Designing a minibinder for RNA 2',3'-cyclic phosphodiesterase

A single histidine stands out among the many arginines at this site on a bacterial RNA 2',3'-cyclic phosphodiesterase. Here a 63-residue minibinder is mutated against that surface, and each step is compared with the parent sequence, the best design up to that point. Every structure and every effect on binding comes from a computer prediction, with nothing measured.

The target: MDAQKNIRAFLAVELSEEVLQAVDLLQAKLKKEIKGKISWTKSQGNHITLKFFGNIDKDDIKNICAVVEKQVALVLPLSLTIEKMGVFPDARRPRVLWLGATGDVEELTALQIKMESDFEGIGFERENRPFRAHLTLGRIKIPQETTGISESLSKYCNCTIGEFSCRELVLFQSKLTPQGAVYTKLKKFNFSG

The starting binder: SWRRRSARELRALLIRIYRENGGYIVLADGEELTEVDFEIMDAEELDDVADDLYDRFRDALDA

This is the structural model for those sequences.
């Protein structure tokens, strides 16, 4: 019997410690200003996800690493800014609160698109939605019982959280626990230069 | 099983389960889902939902 261990894995950009702290401060303000049941993203879980692989095995990890190593070798460090608050799907029916990413986001998107094509070649079907670099702040559990969203959007839609240098990508393991997902770094992939 | 499905396939599967369950799904933490939620969820969120729903919808998710 094949008792192969699979892990849940994803590829992401980590934020700098300073930007993470600034996100925490904004999130603390939002928790006071928004009333309702919201699942807030934990501080240590704040990343910009490039690809979620789902459950993968040891051969998948090897092949994924080869794709990422090839692609990051072609990329210089990027300057990214976390800014502007928004909601999905729209302000009339908010379900997800998020922060946007700007700066060298076109370069990050181009890298993601190239990797998505390579990942498809090793068995990971591409997403049917375009990549949008963002940071999820929380999910609204019961929209009809939630207030303060419009006010928060007005206050923070043009906010600037901070700028950081993106010099690497990280492959993470995600372990589901009763208390939520726990993340472990598996490998870092340095950009060139 | 659903663990090998792409995000596109898993989204479609979860929407089908939602509709066949009378347009009513509530997660273990009490979140009430609507069809639009499956449309906006990213791949990790879809995976989390499928894991939450697995015991209740085993036949559909294992298909």
């Amino acid at each position: 019997m094949d008792a192969q261990k699979n892990i849940r894995a994803f590829l992401a950009v980590e934020l700098s410690e300073e930007v993470l702290q600034a996100v925490d401060l904004l999130q603390a303000k939002l928790k006071k200003e928004i009333k309702g049941k919201i699942s807030w993203t934990k501080s240590q879980g704040n990343h910009i996800t490039l690809k979620f692989f789902g459950n993968i095995d040891k051969d998948d990890i090897k092949n994924i690493c080869a794709v990422v190593e090839k692609q990051v070798a072609l990329v210089l460090p990027l300057s990214l800014t976390i800014e502007k608050m928004g909601v999905f799907p729209d302000a009339r029916r908010p379900r997800v609160l998020w922060l946007g990413a700007t700066g060298d986001v076109e370069e990050l998107t181009a890298l993601q698109i190239k990797m998505e094509s390579d990942f498809e070649g090793i068995g990971f079907e591409r997403e049917n939605r375009p990549f949008r670099a963002h940071l999820t702040l929380g999910r609204i559990k019961i929209p009809q019982e939630t207030t303060g969203i419009s006010e928060s959007l007005s206050k923070y839609c043009n906010c600037t959280i901070g700028e950081f240098s993106c010099r690497e990508l990280v492959l993470f393991q995600s372990k589901l626990t009763p208390q939520g997902a726990v993340y472990t770094k598996l490998k870092k992939f340095n950009f060139s230069g | 099983s659903w663990r090998r499905r792409s995000a596109r396939e898993l989204r479609a599967l979860l929407i089908r389960i939602y509709r066949e369950n009378g347009g009513y799904i509530v997660l273990a933490d009490g979140e009430e889902l609507t069809e639009v939620d499956f449309e906006i969820m990213d791949a990790e969120e879809l995976d989390d939902v499928a894991d939450d729903l697995y015991d209740r919808f085993r036949d559909a998710l294992d298909a």

The first step is E44K. In the binder's third helix, Glu44 rests against the target's Phe52 and hydrogen bonds to its Tyr183. Computed binding goes down sharply, and the mutation is dropped. The lysine variant has no reliable placement on the target, so its contacts can't be read. A likely cause is the reversed charge, on a helix that lies close to the target's Arg8 and Arg139.

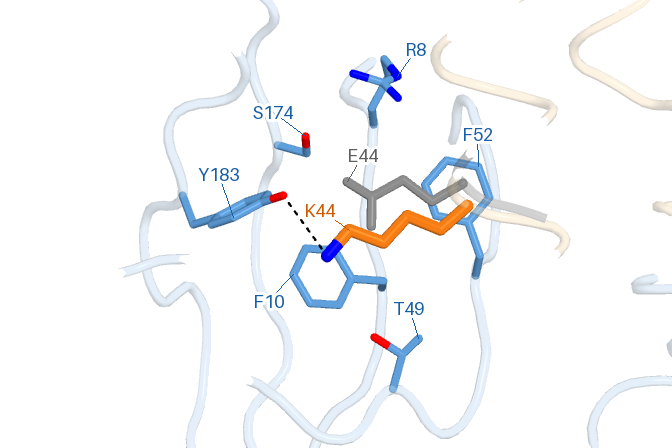
E44K near the target's Arg8, Phe52 and Tyr183, with the old side chain gray, the new one orange and target residues blue. Dashes in these pictures mark polar contacts in a single prediction; the text follows the consensus of the predictions, so the two can differ.

Next is D42Y, in the loop just before that helix, where the binder's Asp42 only grazes the target's Arg129. Computed binding goes up, and this becomes the parent sequence. Tyr42 lies against the target's Glu127, Arg129 and His134 and hydrogen bonds to the backbone of Pro130. The ring probably fills space that aspartate cannot reach, with its hydroxyl adding a polar anchor. The surroundings adjust too: the binder's Glu39 and Met41 give up backbone hydrogen bonds to Arg129, while Ala43 and Glu44 gain them with the target's Glu127 and Arg8, respectively.

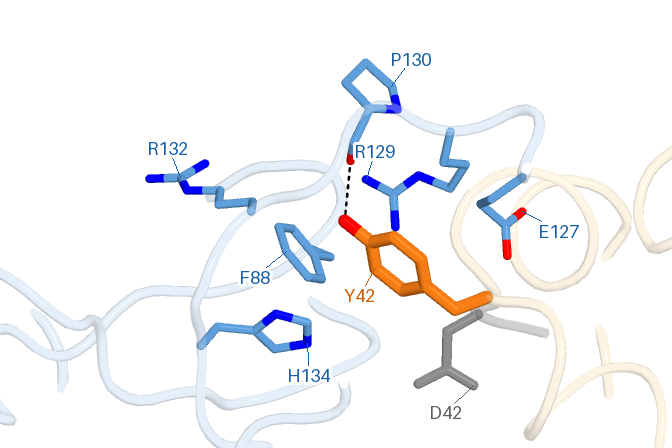
D42Y among the target's Glu127, Arg129, Pro130 and His134.

E31Y changes a binder loop residue that forms salt bridges with the target's Arg95 and Arg139 and leans on Lys141. Up goes computed binding, so Tyr31 joins Tyr42 in the parent sequence. The new tyrosine hydrogen bonds to Arg95 and nestles against Arg95, Arg139, Ile140 and Lys141, although the binder's Asp37 loses its salt bridge to Arg139. Arginine and lysine have long side chains that offer surface as well as charge, and covering them with a ring seems to be worth more here than pairing them with an acid.

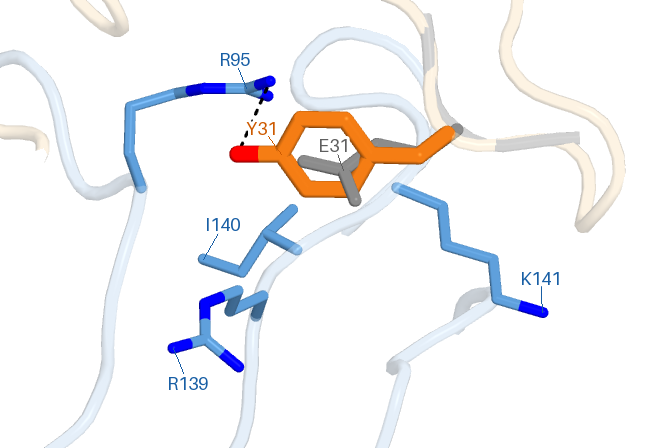
E31Y beside the target's Arg95, Arg139, Ile140 and Lys141.

In the binder's second helix, V36E replaces a valine that sits against the target's Pro89 and Arg95. Computed binding goes down, and the valine stays. Glu36 merely brushes Pro89 and Arg93 and makes no salt bridge. This spot appears to suit a compact nonpolar group, even with arginines close by.

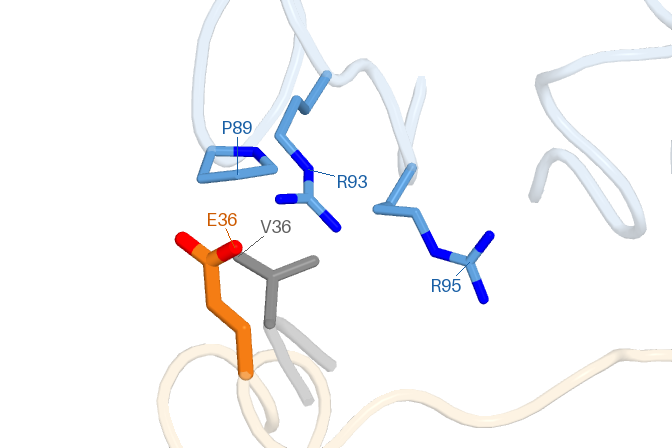
V36E with the target's Pro89, Arg93 and Arg95.

D47E lengthens an acid in the binder's third helix, where Asp47 pairs with the target's Arg8 and touches Phe52. The result is a step down in computed binding, so the parent sequence stands. Glu47 keeps the Phe52 contact but loses the salt bridge. The binder's Glu44 also loses its backbone bond to that arginine, and Asp51 comes away from the target's Leu176. With the charge unchanged, the likely problem is reach: an extra methylene may misplace the carboxylate and nudge the helix.

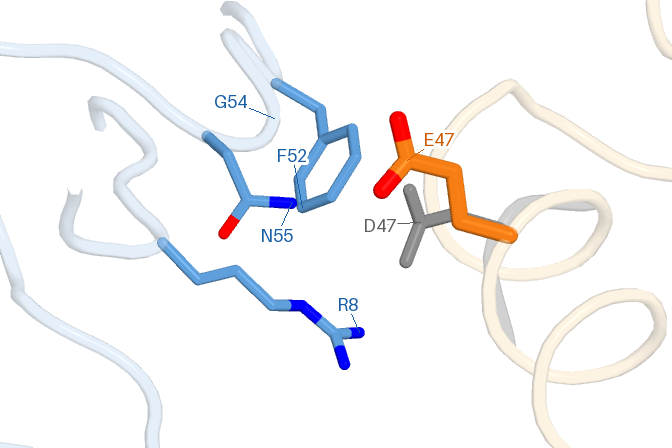
D47E near the target's Arg8, Phe52 and Asn55.

On the same helix, E45K alters a glutamate that lies along the target's Arg139 and forms a salt bridge with it. Computed binding goes a long way down, and the mutation is discarded. No trustworthy complex emerges. Losing the ion pair is a plausible cause, perhaps compounded by repulsion between lysine and arginine.

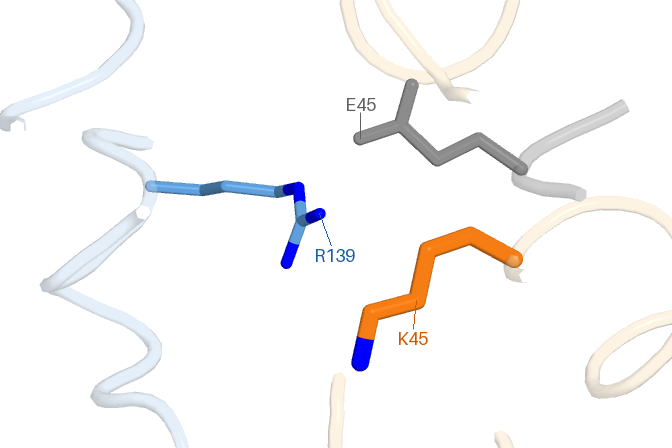
E45K and the target's Arg139.

E44F returns to the binder's Glu44, which now touches the target's Phe52 and has a backbone hydrogen bond with its Arg8. Again computed binding goes down steeply, and the glutamate is kept. Phe44 still meets Phe52, but the bond to Arg8 disappears, as do the binder's Tyr42 bond to Pro130 and its Asp51 contact with Leu176. Since lysine and phenylalanine both fare so poorly, an added positive charge cannot be the whole explanation. The glutamate itself probably helps seat this helix in a positively charged site.

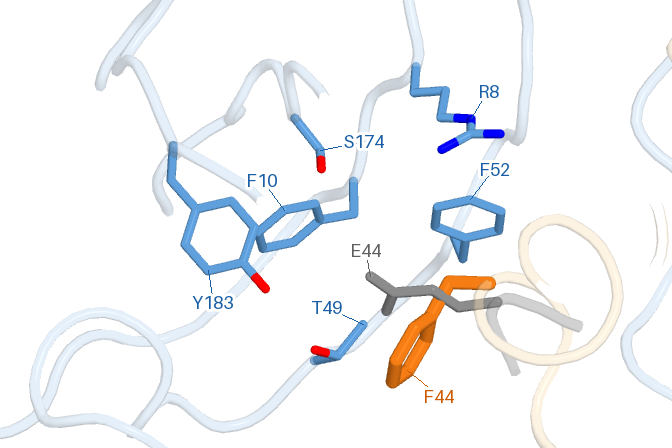
E44F near the target's Arg8, Phe10, Phe52 and Tyr183.

L33I reshapes a binder loop residue that has only a glancing contact with the target's Arg95. Computed binding holds steady, and the parent sequence remains. Ile33 is just as marginal, so its branching probably matters little. Elsewhere, the binder's own Arg8 settles against the target's Glu125, to no evident benefit.

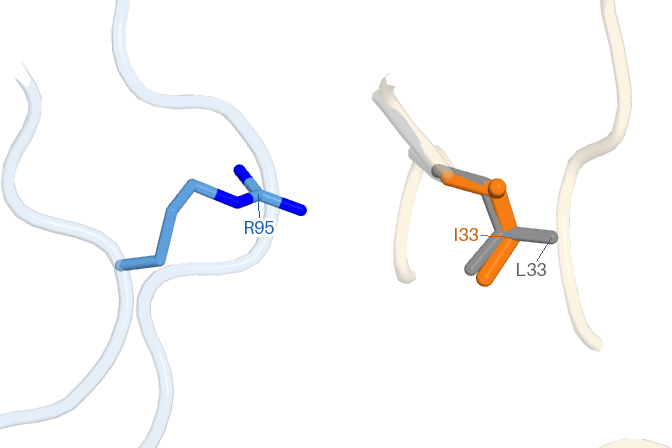
L33I beside the target's Arg95.

One residue earlier comes E32M. The binder's Glu32 makes backbone hydrogen bonds with the target's Arg95 and Lys141 and also rests on Ile142. There is no real change in computed binding, and methionine is not adopted. Met32 loses the Ile142 contact but keeps the hydrogen bonds, which suggests that the main chain does the work here.

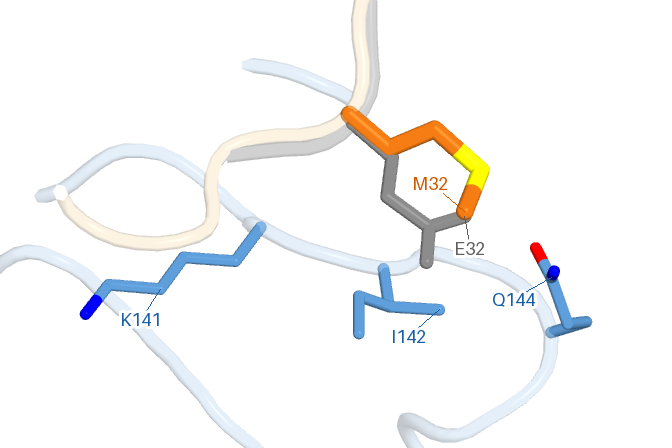
E32M with the target's Lys141, Ile142 and Gln144.

D51E extends an aspartate farther along the binder's third helix, where it touches the target's Leu176. Computed binding stays level, leaving Asp51 in place. Glu51 meets the same leucine, while the binder's Val36 and Glu39 pick up contacts with the target's Arg93. Unlike Asp47, this acid has no salt bridge to keep aligned, which may be why extra length is tolerated.

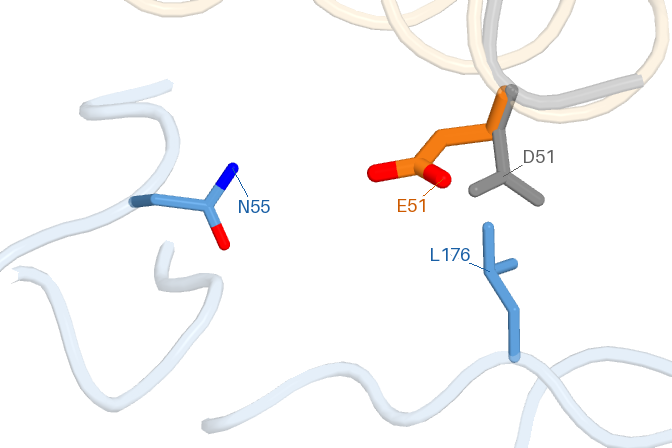
D51E near the target's Asn55 and Leu176.

With D29G, the side chain is removed from a binder loop residue whose backbone hydrogen bonds to the target's Lys141. Computed binding is essentially unmoved, and the parent sequence carries on. Gly29 makes the same bond, so the carboxylate seems dispensable.

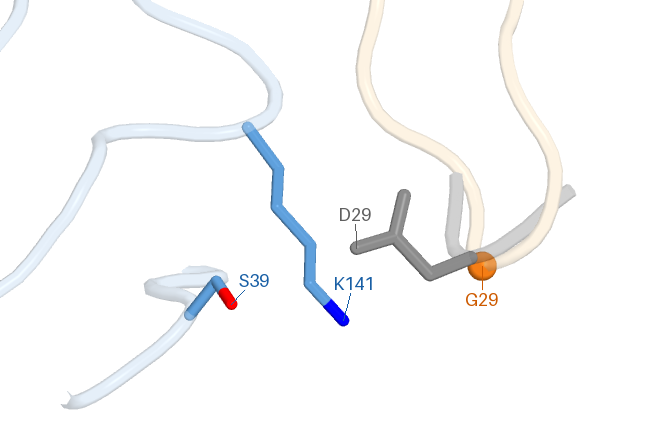
D29G with the target's Ser39 and Lys141.

E45Y revisits the binder's Glu45, the salt bridge partner of the target's Arg139. It sends computed binding far down and is set aside. As with lysine, the prediction cannot place the variant with confidence. Tyrosine carries no charge, so the common thread is probably the loss of the acid. Trading a glutamate for a ring near Arg139 helps at position 31, but the lesson does not transfer to position 45.

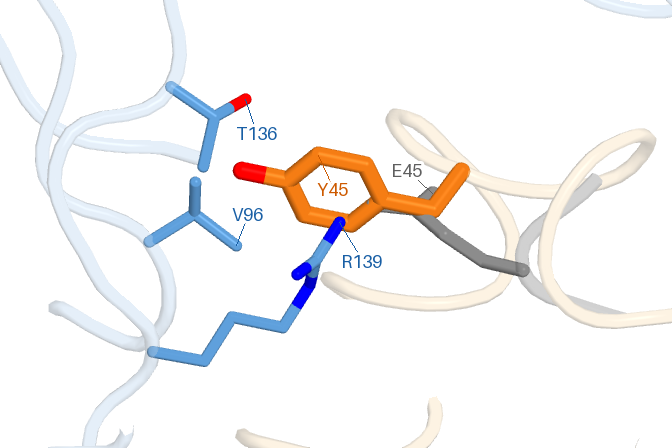
E45Y laid onto the earlier design's pose, with the target's Val96, Thr136 and Arg139.

T34R puts a long, positive side chain in place of a binder loop threonine that scarcely reaches the target's Arg95. Computed binding comes out about even, so Thr34 stays. Arg34 lies against the target's Arg95 and Pro143 and hydrogen bonds to Gln144, but it also brings its charge close to that of Arg95. The new contacts and the repulsion may roughly cancel.

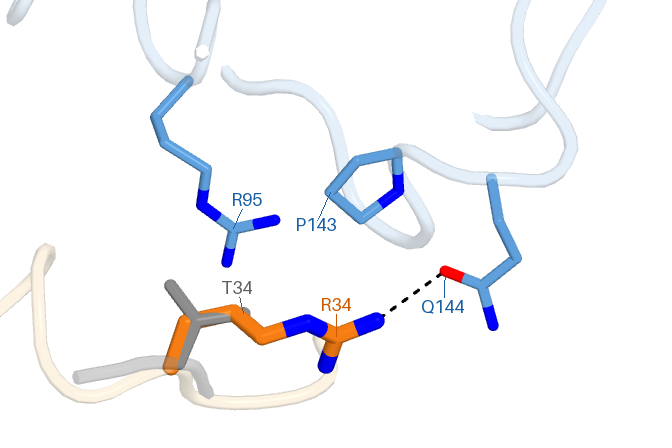
T34R among the target's Arg95, Pro143 and Gln144.

E32S shrinks the binder's Glu32, with its backbone bonds to the target's Arg95 and Lys141 and its contact with Ile142. This leaves computed binding much as it was, and the parent sequence is retained. Serine, like methionine, preserves the bonds and loses Ile142. Both results point to a position that contributes mainly through its backbone.

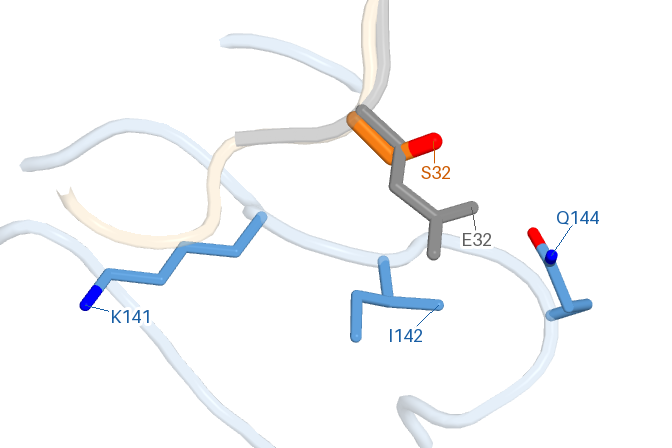
E32S with the target's Lys141, Ile142 and Gln144.

R3Q removes a charge near the binder's N-terminus, where Arg3 just skims the target's Asn55. No meaningful shift in computed binding follows, and the mutation is not kept. Gln3 skims the same residue, probably too lightly for the change to register.

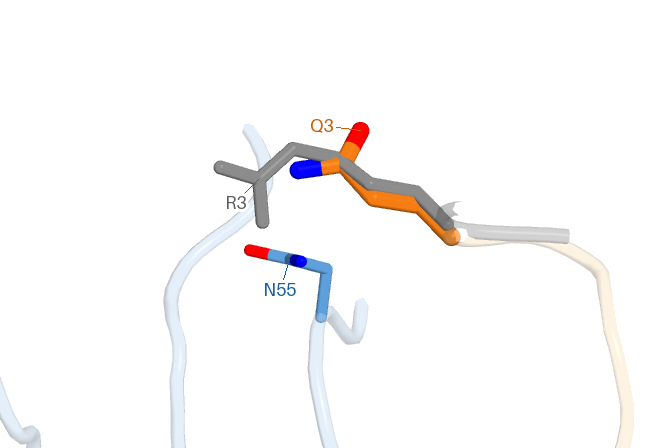
R3Q beside the target's Asn55.

The best design overall is E31Y+D42Y. Its computed binding is far above that of the starting binder, and its interface is predicted with confidence.

The final binder: SWRRRSARELRALLIRIYRENGGYIVLADGYELTEVDFEIMYAEELDDVADDLYDRFRDALDA

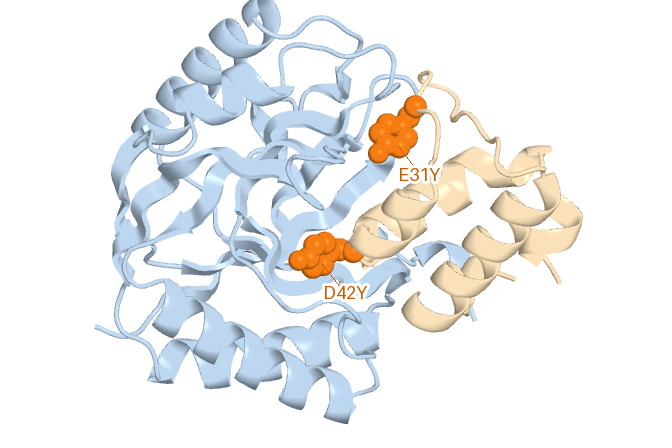
The final complex, with the target pale blue, the binder pale orange and the side chains that differ from the start as orange spheres.

For this target, the predictions favor tyrosines on the binder's loops and well-placed acids on its third helix. Tyr31 covers the target's stretch from Arg139 to Lys141 and bonds to Arg95, while Tyr42 fits against Glu127, Arg129 and His134. On the helix, the preferred residues are Glu44 by the target's Phe52, Glu45 paired with its Arg139 and the shorter Asp47 paired with its Arg8. Binder position 36 does better with nonpolar valine against the target's Pro89. The untested Ile40 packs alongside it.

Binder positions 29 and 32 seem to need only their backbones, and positions 3, 33, 34 and 51 tolerate the changes tried without gaining from them. The predictions argue against lysine or an aromatic ring at positions 44 and 45, a longer acid at 47 and glutamate at 36. Although the site is rich in arginine, negative charge is predicted to pay off only in particular places.